# Mutating a minibinder against toxin YafO

The binder covers a patch of helices and loops on YafO, a toxin from Gammaproteobacteria. This surface mixes charged side chains, nonpolar side chains and exposed backbone.

Target sequence: MPIVTITPRYKDNGVYRKYAAKLSAALNGSSLSGYVGKFADFRNSAIARQSFIEKVHIRTPNEKPWDGETRQAVRVSDNFLVFCKHCMYDDYYQILAIITPDAHARSAALLPILADMAETYFHSLSLKELAGLDQF

Starting minibinder, 91 residues: MRPVDLLTKEDIREFRKAQKVFVNYAYTGNEEEALKELKKIAPNLTPKVIEALFVFTGERGKKEYKDHEKFEKTMARFKELVEEAIEEAKQ

A model of the two together, with the target as the first chain:
């Protein structure tokens, strides 16, 4: 069962915590928020692949959510919720950043920084340390 | 208990180095680059870490890859490259 955490820098950020709950519900298949859209990877980034970094298109709080009838696969935006899957403990995920606006244009420059965050504060954690993080 | 559960923090570091090479190799198919990178880490790859890597990668691949035959071939070839890098490190 997917468990979502948040990188330390943003762990107490209310917006990040709301998106952590939405991401968890989407990954668990329990519900799909109207603010959560298409899942995708960063196919042209070796750095993202090596750190298991993915993205999901989102609508920000100030934007109108997608209609419930809009299929997830076509819910595209220029705002990314960027997260990673743990390198060993498959149930664990961590939100690294919300990139908005202009997420497509900004991602390449940010990915090295996000990968370092993922390696330092997530992939290096034991299962005991992961269990101590705030979970969504 | 999975083999990855037996790894120390130092073992996990070496596991991650090899895992990054696999992930890139699985995407690119570049054996020469994979072998080059594996040779850099081979002196520190213990049998314990290698077993954990292969068991874990096989298990995750069964869950994530739709083309299981291609994945199994990629995994088998990667294992050969790891073994080659380790053997060359002994010489």
């Amino acid at each position: 069962m997917p468990i979502v955490t948040i990188t330390p820098r943003y762990k107490d950020n209310g917006v990040y915590r709301k998106y952590a709950a939405k991401l968890s519900a989407a990954l668990n298949g329990s519900s799909l928020s109207g603010y959560v859209g298409k899942f995708a990877d960063f196919r042209n980034s070796a750095i993202a692949r090596q750190s298991f970094i993915e993205k999901v298109h989102i609508r920000t709080p100030n934007e109108k959510p997608w209609d419930g009838e809009t299929r997830q696969a076509v819910r595209v935006s220029d705002n990314f919720l960027v997260f990673c899957k743990h390198c060993m403990y498959d149930d664990y995920y961590q939100i690294l950043a919300i990139i908005t606006p202009d997420a497509h244009a900004r991602s390449a420059a940010l990915l090295p920084i996000l990968a370092d965050m993922a390696e330092t504060y997530f992939h290096s954690l034991s299962l005991k340390e992961l269990a101590g993080l705030d979970q969504f | 208990m999975r083999p990855v559960d037996l790894l120390t923090k130092e073992d996990i570091r070496e596991f991650r180095k090899a895992q990054k090479v696999f992930v890139n190799y699985a995407y690119t198919g570049n054996e020469e680059e994979a072998l080059k990178e594996l040779k850099k880490i081979a002196p520190n790859l213990t049998p314990k870490v290698i077993e954990a890597l292969f068991v874990f990668t096989g298990e995750r691949g069964k869950k994530e890859y739709k083309d299981h035959e291609k994945f199994e071939k990629t995994m088998a070839r990667f294992k050969e490259l790891v073994e080659e890098a380790i053997e060359e490190a002994k010489q």

The binder's first helix runs past target residues R49, Q50, F52, C87, M88 and E119, while its third helix meets the target stretch from K85 to D90. Every structure and binding effect described here comes from computation, with nothing measured in a laboratory.

Each candidate mutates the running best, initially the starting design, and is compared with it. Residues belong to the binder unless identified as the target's.

## Candidate 1: Y25F

Y25, in helix 1, makes no lasting contact with the target. What does Y25F do by removing its hydroxyl?

Prediction: Computed binding is essentially unchanged, and the starting design stays. F25 does not engage the target either, so the hydroxyl probably matters little to the interface.

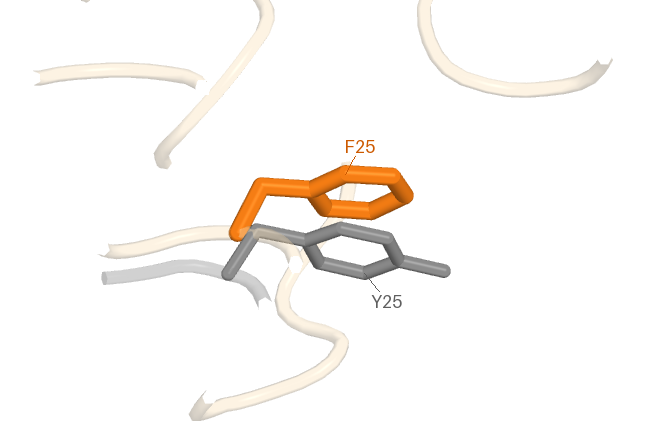
Y25F, with the old side chain gray and the new one orange; target residues, blue in close-ups, are too distant to appear here. These views use one predicted model apiece and draw its polar contacts as dashes; the text follows the consensus of the predictions, so the two can differ.

## Candidate 2: E10K/N24D

In helix 1, E10 is clear of the target and N24 hydrogen-bonds to target R49. How do the charge changes of E10K/N24D fare?

Prediction: The candidate ranks about level with the running best and is not kept. K10 stays unengaged and D24 forms a salt bridge with target R49, but hydrogen bonds from K9 to target S124 and from K20 to target Q50 disappear. The gain and losses may cancel.

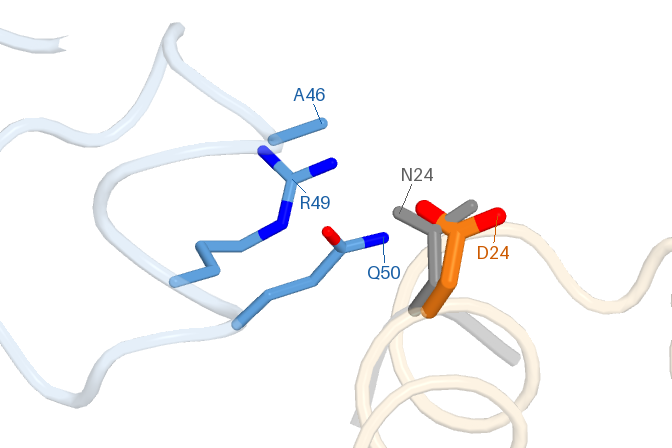
N24D beside target A46, R49 and Q50.

## Candidate 3: V4I/Q19H

V4, in the opening loop, grazes target M88 and Y89. Q19, in helix 1, rests against target F52 and hydrogen-bonds to the backbone of target C87. What follows from V4I/Q19H?

Prediction: Computed binding goes down sharply, and both mutations are dropped. I4 sits more snugly against target M88 and Y89. H19 still meets target F52 but loses the backbone bond, and the salt bridge from K20 to target E119 also goes. These polar losses may outweigh the added packing, though neither mutation is tested alone.

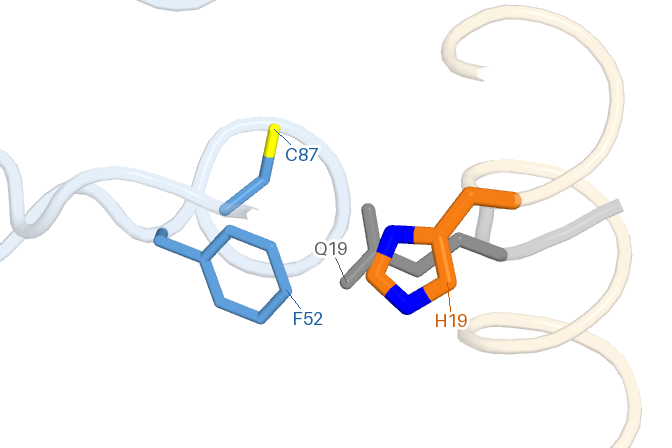
Q19H with target F52 and C87.

## Candidate 4: R13K/E51D

Neither R13 in helix 1 nor E51 in helix 3 has a stable partner on the target. What is the effect of R13K/E51D, which preserves their charges?

Prediction: This design is predicted to bind more tightly and becomes the running best. K13 and D51 remain off the interface, and K9 loses its hydrogen bond to the backbone of target S124. The contacts do not explain the gain.

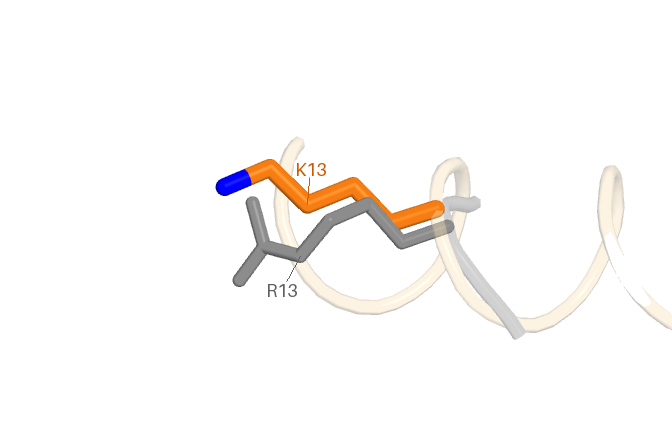
R13K, with no target residue near enough to draw.

## Candidate 5: A18M/T74I

A18 in helix 1 and T74 in helix 4 lie outside the interface. How does the design respond to A18M/T74I?

Prediction: Computed binding goes up, and both mutations carry forward. Neither new residue engages the target, although the hydrogen bond from N24 to target R49, seen in the starting design, registers again. Larger nonpolar side chains might steady the binder's fold, but neither can be credited individually.

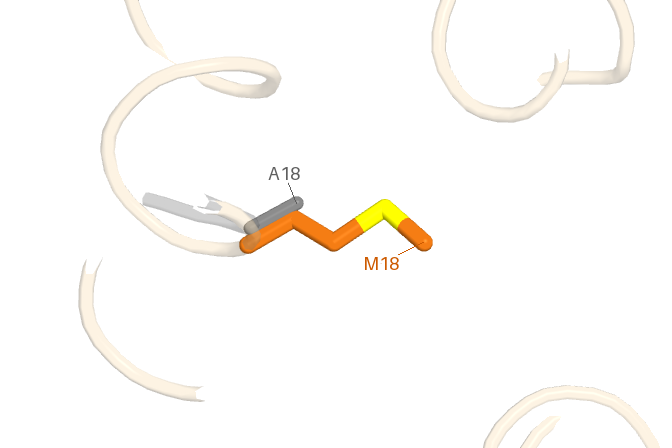
A18M, with no target residue within drawing range.

## Candidate 6: I12V/Q19M

I12, in helix 1, leans on target M88, while Q19 meets target F52 and the backbone of target C87. Where does I12V/Q19M rank?

Prediction: It ranks far lower, so the running best stands. V12 and M19 preserve the nonpolar contacts, but the hydrogen bond to target C87 is gone, as is the one from R60 to the backbone of target H86. Methionine has roughly glutamine's length without its amide, which plausibly accounts for part of the drop.

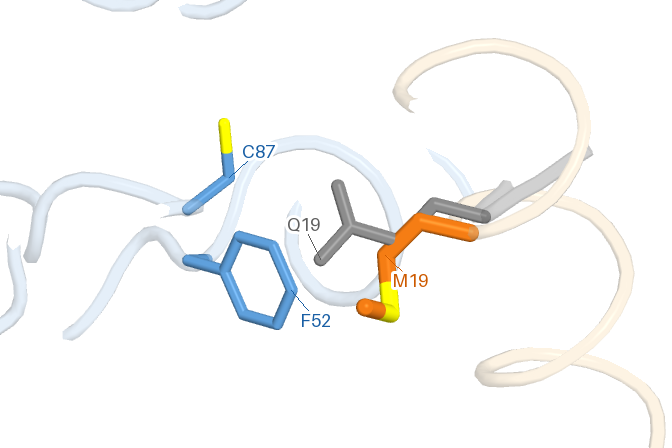
Q19M next to target F52 and C87.

## Candidate 7: F56N

The ring of F56, in helix 3, lies against target C87, M88 and D90. What happens when F56N replaces it with a small polar group?

Prediction: The binder is predicted to bind much more tightly, making this the running best. N56 hydrogen-bonds to the backbone of target C87. Elsewhere, V4 and D5 engage target Y89 and K20 settles against target E119, while N24 loses its bond to target R49 and R60 its salt bridge to target D90. The exposed backbone of this target loop seems to suit an amide better than a bulky ring.

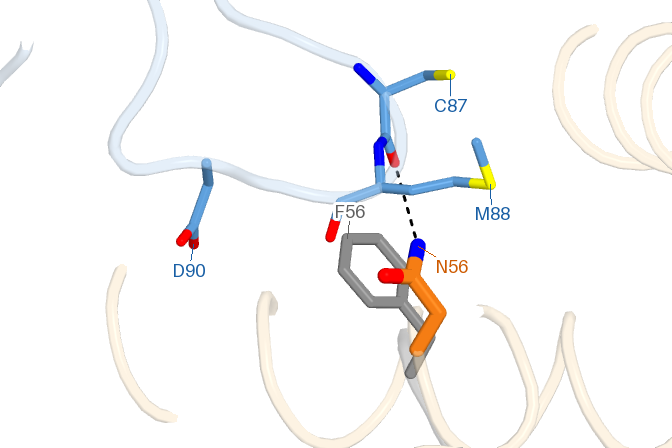
F56N among target C87, M88 and D90.

## Candidate 8: L7F/R16V

Loop residue L7 only brushes target M88. R16, in helix 1, forms a salt bridge with target E119, hydrogen-bonds to the backbone of target Q50 and lies against target C87 and H123. What does L7F/R16V change?

Prediction: By the model, this candidate is much less likely to bind, and it is discarded. F7 presses against target M88 and the opening loop's contacts rearrange, but V16 hardly reaches the target. Losing arginine's length and charge probably costs more than the new ring returns.

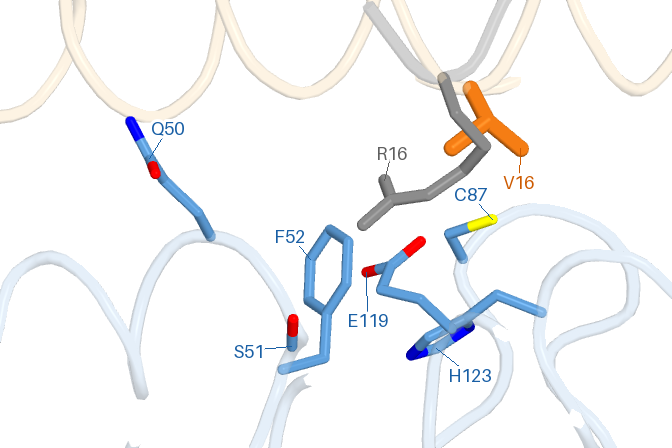
R16V with target residues including Q50, C87, E119 and H123.

## Candidate 9: R2K/N24D

In the running best, loop residue R2 hydrogen-bonds to the backbone of target M88, and N24 skims target Q50. How does R2K/N24D compare?

Prediction: Computed binding holds roughly steady, and the pair is not adopted. K2 lets go of the target. D24 lies against target Q50 and hydrogen-bonds to it, while the K20 backbone stops doing so. Once more, a design with D24 appears to trade contacts without net benefit.

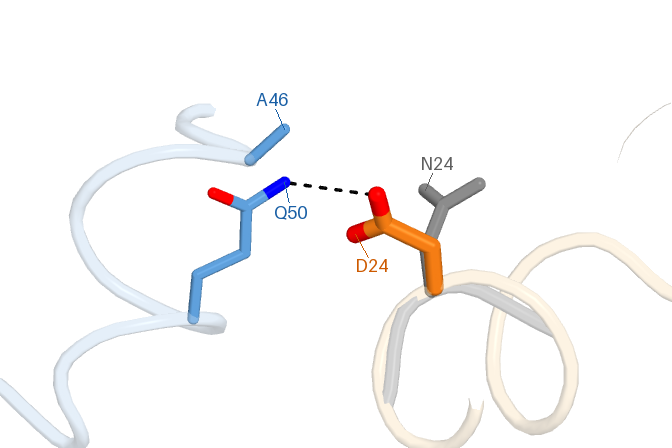
N24D near target A46 and Q50.

## Candidate 10: F15N/Y27D

Along helix 1, F15 rests on target M88, and Y27 lies against target R49 while hydrogen-bonding to the backbone of target R43. What comes of removing these rings with F15N/Y27D?

Prediction: The design is predicted to bind more weakly and is set aside. D27 gains a salt bridge with target R49 but lacks the backbone bond, and N15 leaves target M88. K20 and V23 lose contacts too. The new charge pair apparently cannot make up for these losses.

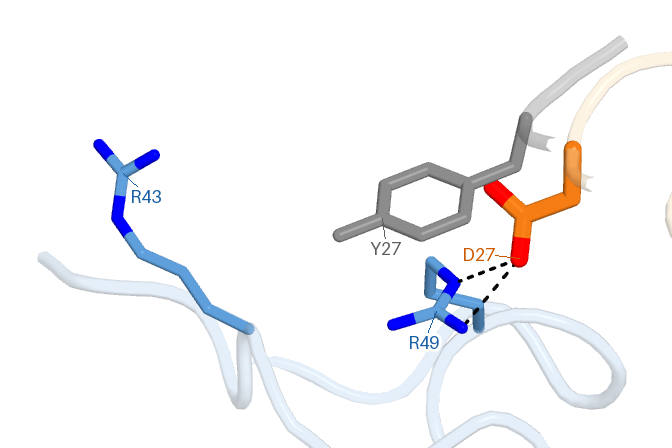
Y27D alongside target R43 and R49.

## Candidate 11: E31D

E31, in helix 2, has no persistent contact with the target. Does shortening it through E31D matter?

Prediction: The ranking hardly moves, and the running best keeps E31. D31 carries the same charge and also stays off the interface, which likely explains the indifference.

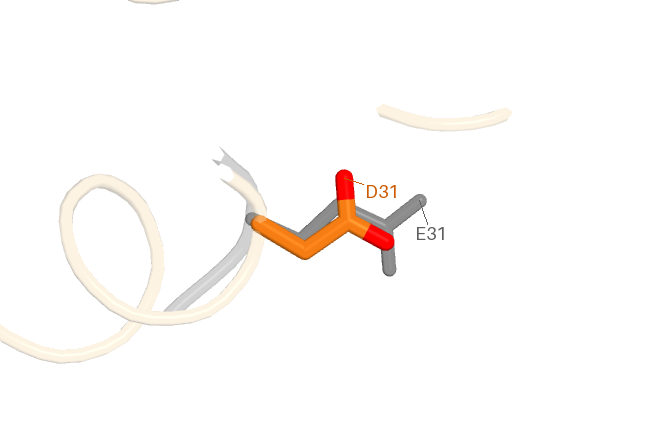
E31D, with no target residue close enough to show.

## Candidate 12: D5M/K20F

Loop residue D5 hydrogen-bonds to target Y89. K20, in helix 1, forms a salt bridge with target E119 and uses its own backbone to hydrogen-bond to target Q50. How does the nonpolar pair D5M/K20F perform?

Prediction: Computed binding goes down steeply, and neither mutation is retained. M5 only grazes target L127. F20 touches target Q50 and E119 without any polar link, and R2 loses its bond to target M88. Packing alone seems a poor substitute for these polar interactions.

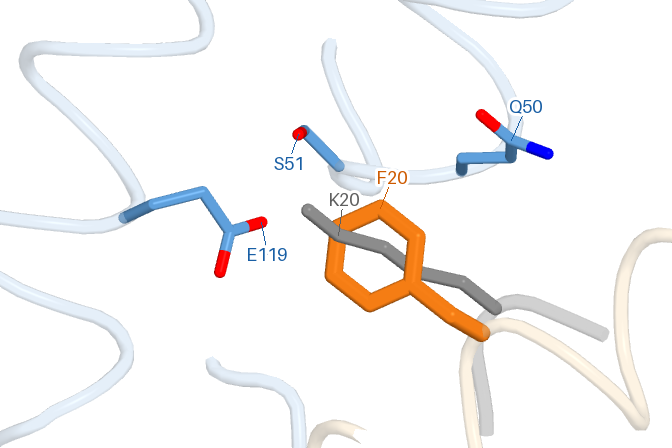
K20F with target Q50, S51 and E119.

## Candidate 13: K20E/Y27Q

K20 pairs with target E119, and Y27 spans target R43 and R49. What results when K20E/Y27Q reverses the charge of one and removes the ring of the other?

Prediction: The candidate ranks far below the running best, which stays. E20 puts a negative charge close to target E119, and Q27 touches target R49 without bonding to target R43. Charge repulsion is a likely contributor, though its share cannot be separated from the loss of tyrosine.

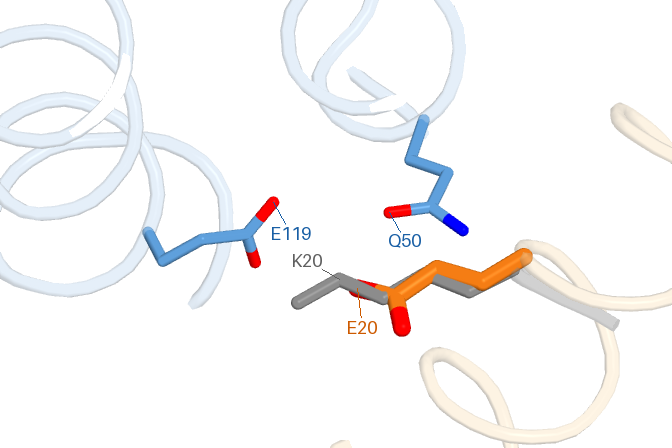
K20E beside target Q50 and E119.

## Candidate 14: V23K/Y27W

V23, in helix 1, nestles among target R49, Q50 and F52. A turn away, Y27 contacts target R43 and R49. What do the larger side chains of V23K/Y27W do?

Prediction: They leave the design less likely to bind, by the model, and are not carried forward. K23 keeps only target F52, and W27 keeps target R49 but loses the backbone bond. Lysine may fit poorly near the target's positive arginine, and tryptophan lacks tyrosine's hydroxyl.

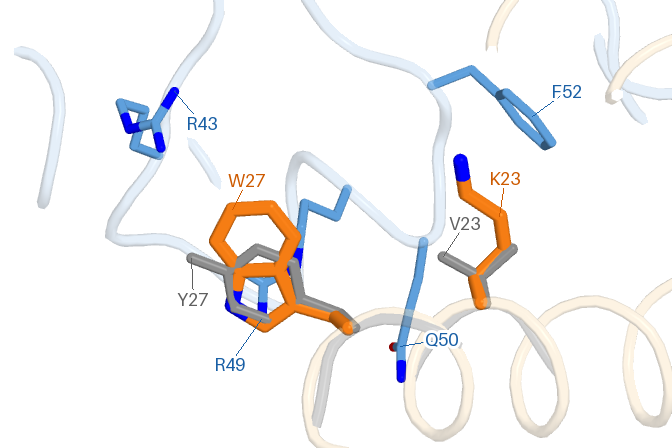
V23K/Y27W with target R43, R49, Q50 and F52.

## Candidate 15: Q19A

Q19 lies against target F52 and hydrogen-bonds to the backbone of target C87. What does Q19A do on its own?

Prediction: Computed binding goes down, so Q19 stays. A19 is too short to hold either contact. With no accompanying mutation, this is direct evidence that the glutamine side chain contributes to the modelled interface.

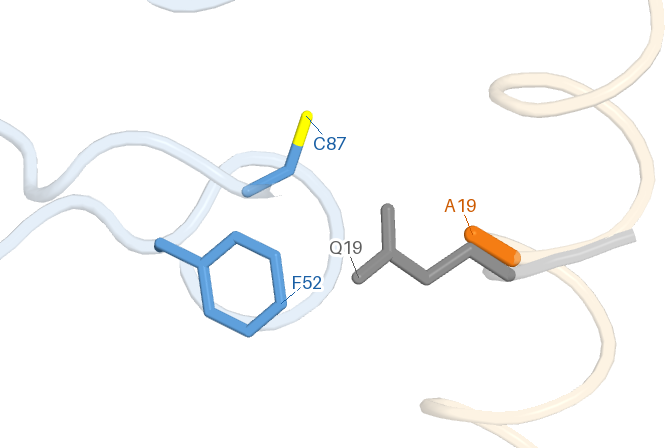
Q19A near target F52 and C87.

## Candidate 16: Q19L/K20R

Neighbours Q19 and K20 contact target F52 and C87, and target Q50 and E119, respectively. How does Q19L/K20R fare?

Prediction: Weaker binding is predicted, and the running best is unchanged. R20 preserves the salt bridge with target E119 but not the hydrogen bond to target Q50. L19 meets target F52 yet, like every replacement tried here, misses the backbone of target C87. That shared loss suggests the amide's hydrogen bond matters.

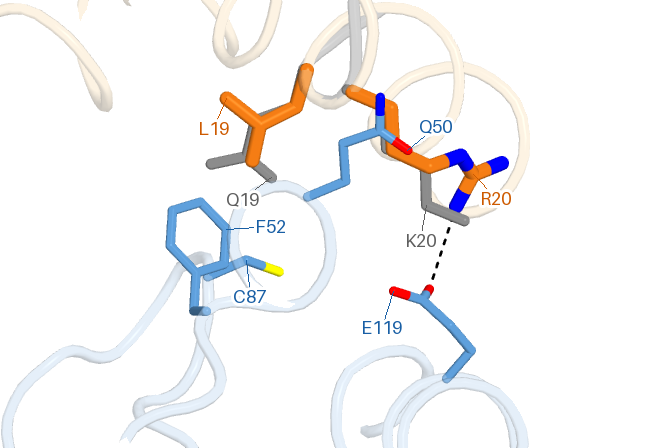
Q19L/K20R among target Q50, F52, C87 and E119.

## Candidate 17: R16A/Y27F

R16 reaches target Q50, C87, E119 and H123, while Y27 reaches target R43 and R49. What is the outcome of R16A/Y27F?

Prediction: This design is predicted to bind far more weakly and is dropped. A16 retains only a glancing contact with target E119. F27 still lies against target R49 but has no hydroxyl for the backbone of target R43. Both candidates lacking R16 fall a long way, which points to the arginine, although each carries another mutation.

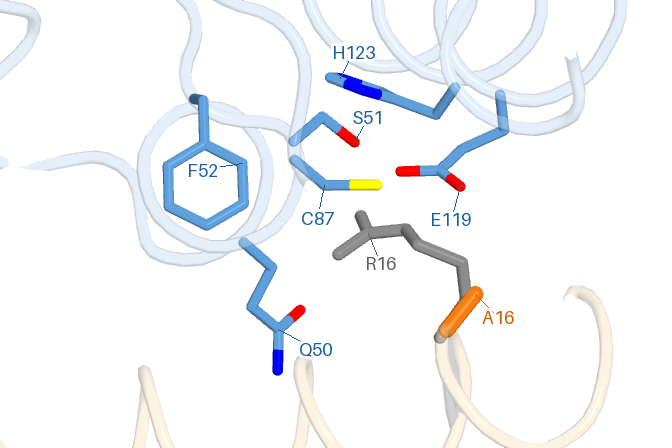
R16A with target residues including Q50, C87, E119 and H123.

## Candidate 18: V23W

V23 touches target R49, Q50 and F52. How does V23W, which puts a large aromatic ring there, affect the ranking?

Prediction: The design ranks much lower, and valine remains. W23 contacts only target F52. K20 loses its hydrogen bond to target Q50 and its close fit against target Q50 and E119, though N56 gains a bond to the backbone of target M88. The ring is probably too bulky for helix 1 to sit as before.

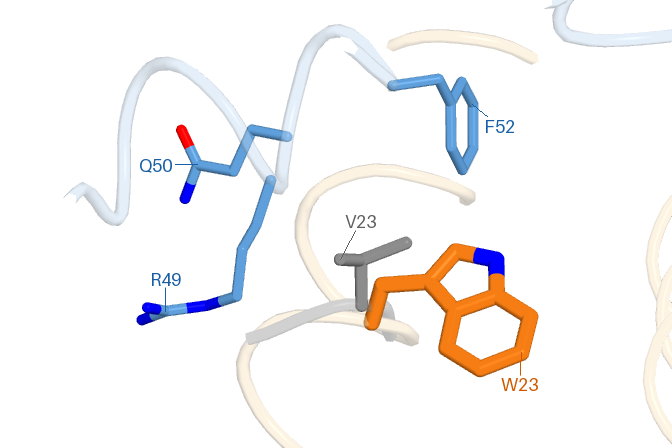
V23W next to target R49, Q50 and F52.

## Candidate 19: K20Q/R60Y

K20 forms a salt bridge with target E119. R60, in helix 3, hydrogen-bonds to the backbone of target H86 and C87, touches target F52 and D90, and sits near the like charge of target K85. What happens when K20Q/R60Y neutralizes both positions?

Prediction: Computed binding goes down, and the pair is not kept. Q20 offers target E119 a hydrogen bond in place of the salt bridge, while Y60 has no lasting hold on the target. Any relief from repulsion near target K85 seems smaller than the cost of the lost interactions.

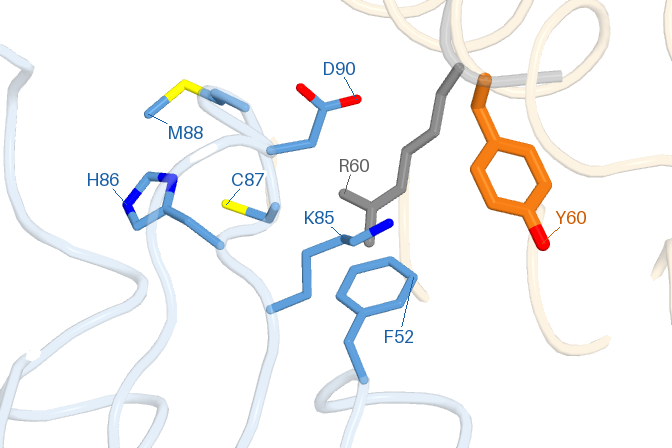
R60Y with target F52, K85, H86, C87, M88 and D90.

## The final design: R13K/A18M/E51D/F56N/T74I

The overall best is candidate 7, which adds F56N to the mutations of candidates 4 and 5. It is predicted to bind much more tightly than the starting design, and its interface is modelled with confidence.

Final sequence: MRPVDLLTKEDIKEFRKMQKVFVNYAYTGNEEEALKELKKIAPNLTPKVIDALFVNTGERGKKEYKDHEKFEKIMARFKELVEEAIEEAKQ

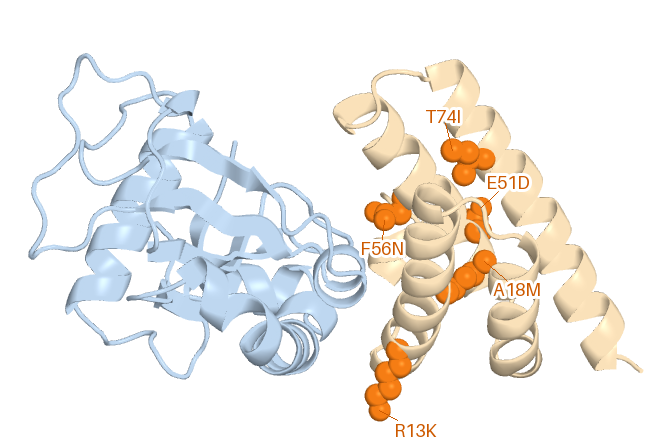
The whole final complex, with the target pale blue, the binder pale orange and the side chains that differ from the start as orange spheres.

## What does YafO want from a binder?

The predictions favor polar side chains that reach the target's exposed backbone around H86 and C87. The clearest cases, each supported by a lone mutation, are asparagine over phenylalanine at binder position 56 and glutamine at 19. R60 bonds to the same stretch, though it is changed only as part of a pair.

Along helix 1, they favor long, positive side chains at 16 and 20 facing target E119, a compact nonpolar residue at 23, and tyrosine at 27 to span target R43 and R49. Nonpolar I12 and F15 cover target M88. Among these positions, only 23 is tested alone, so the other preferences are less certain.

Mutations away from the interface can raise computed binding, but the contacts offer little guidance on which will. At the interface, the predictions argue against bulk at 23, short side chains at 16, a negative or aromatic residue at 20, and giving up a hydrogen bond to the target's backbone for nonpolar contact alone.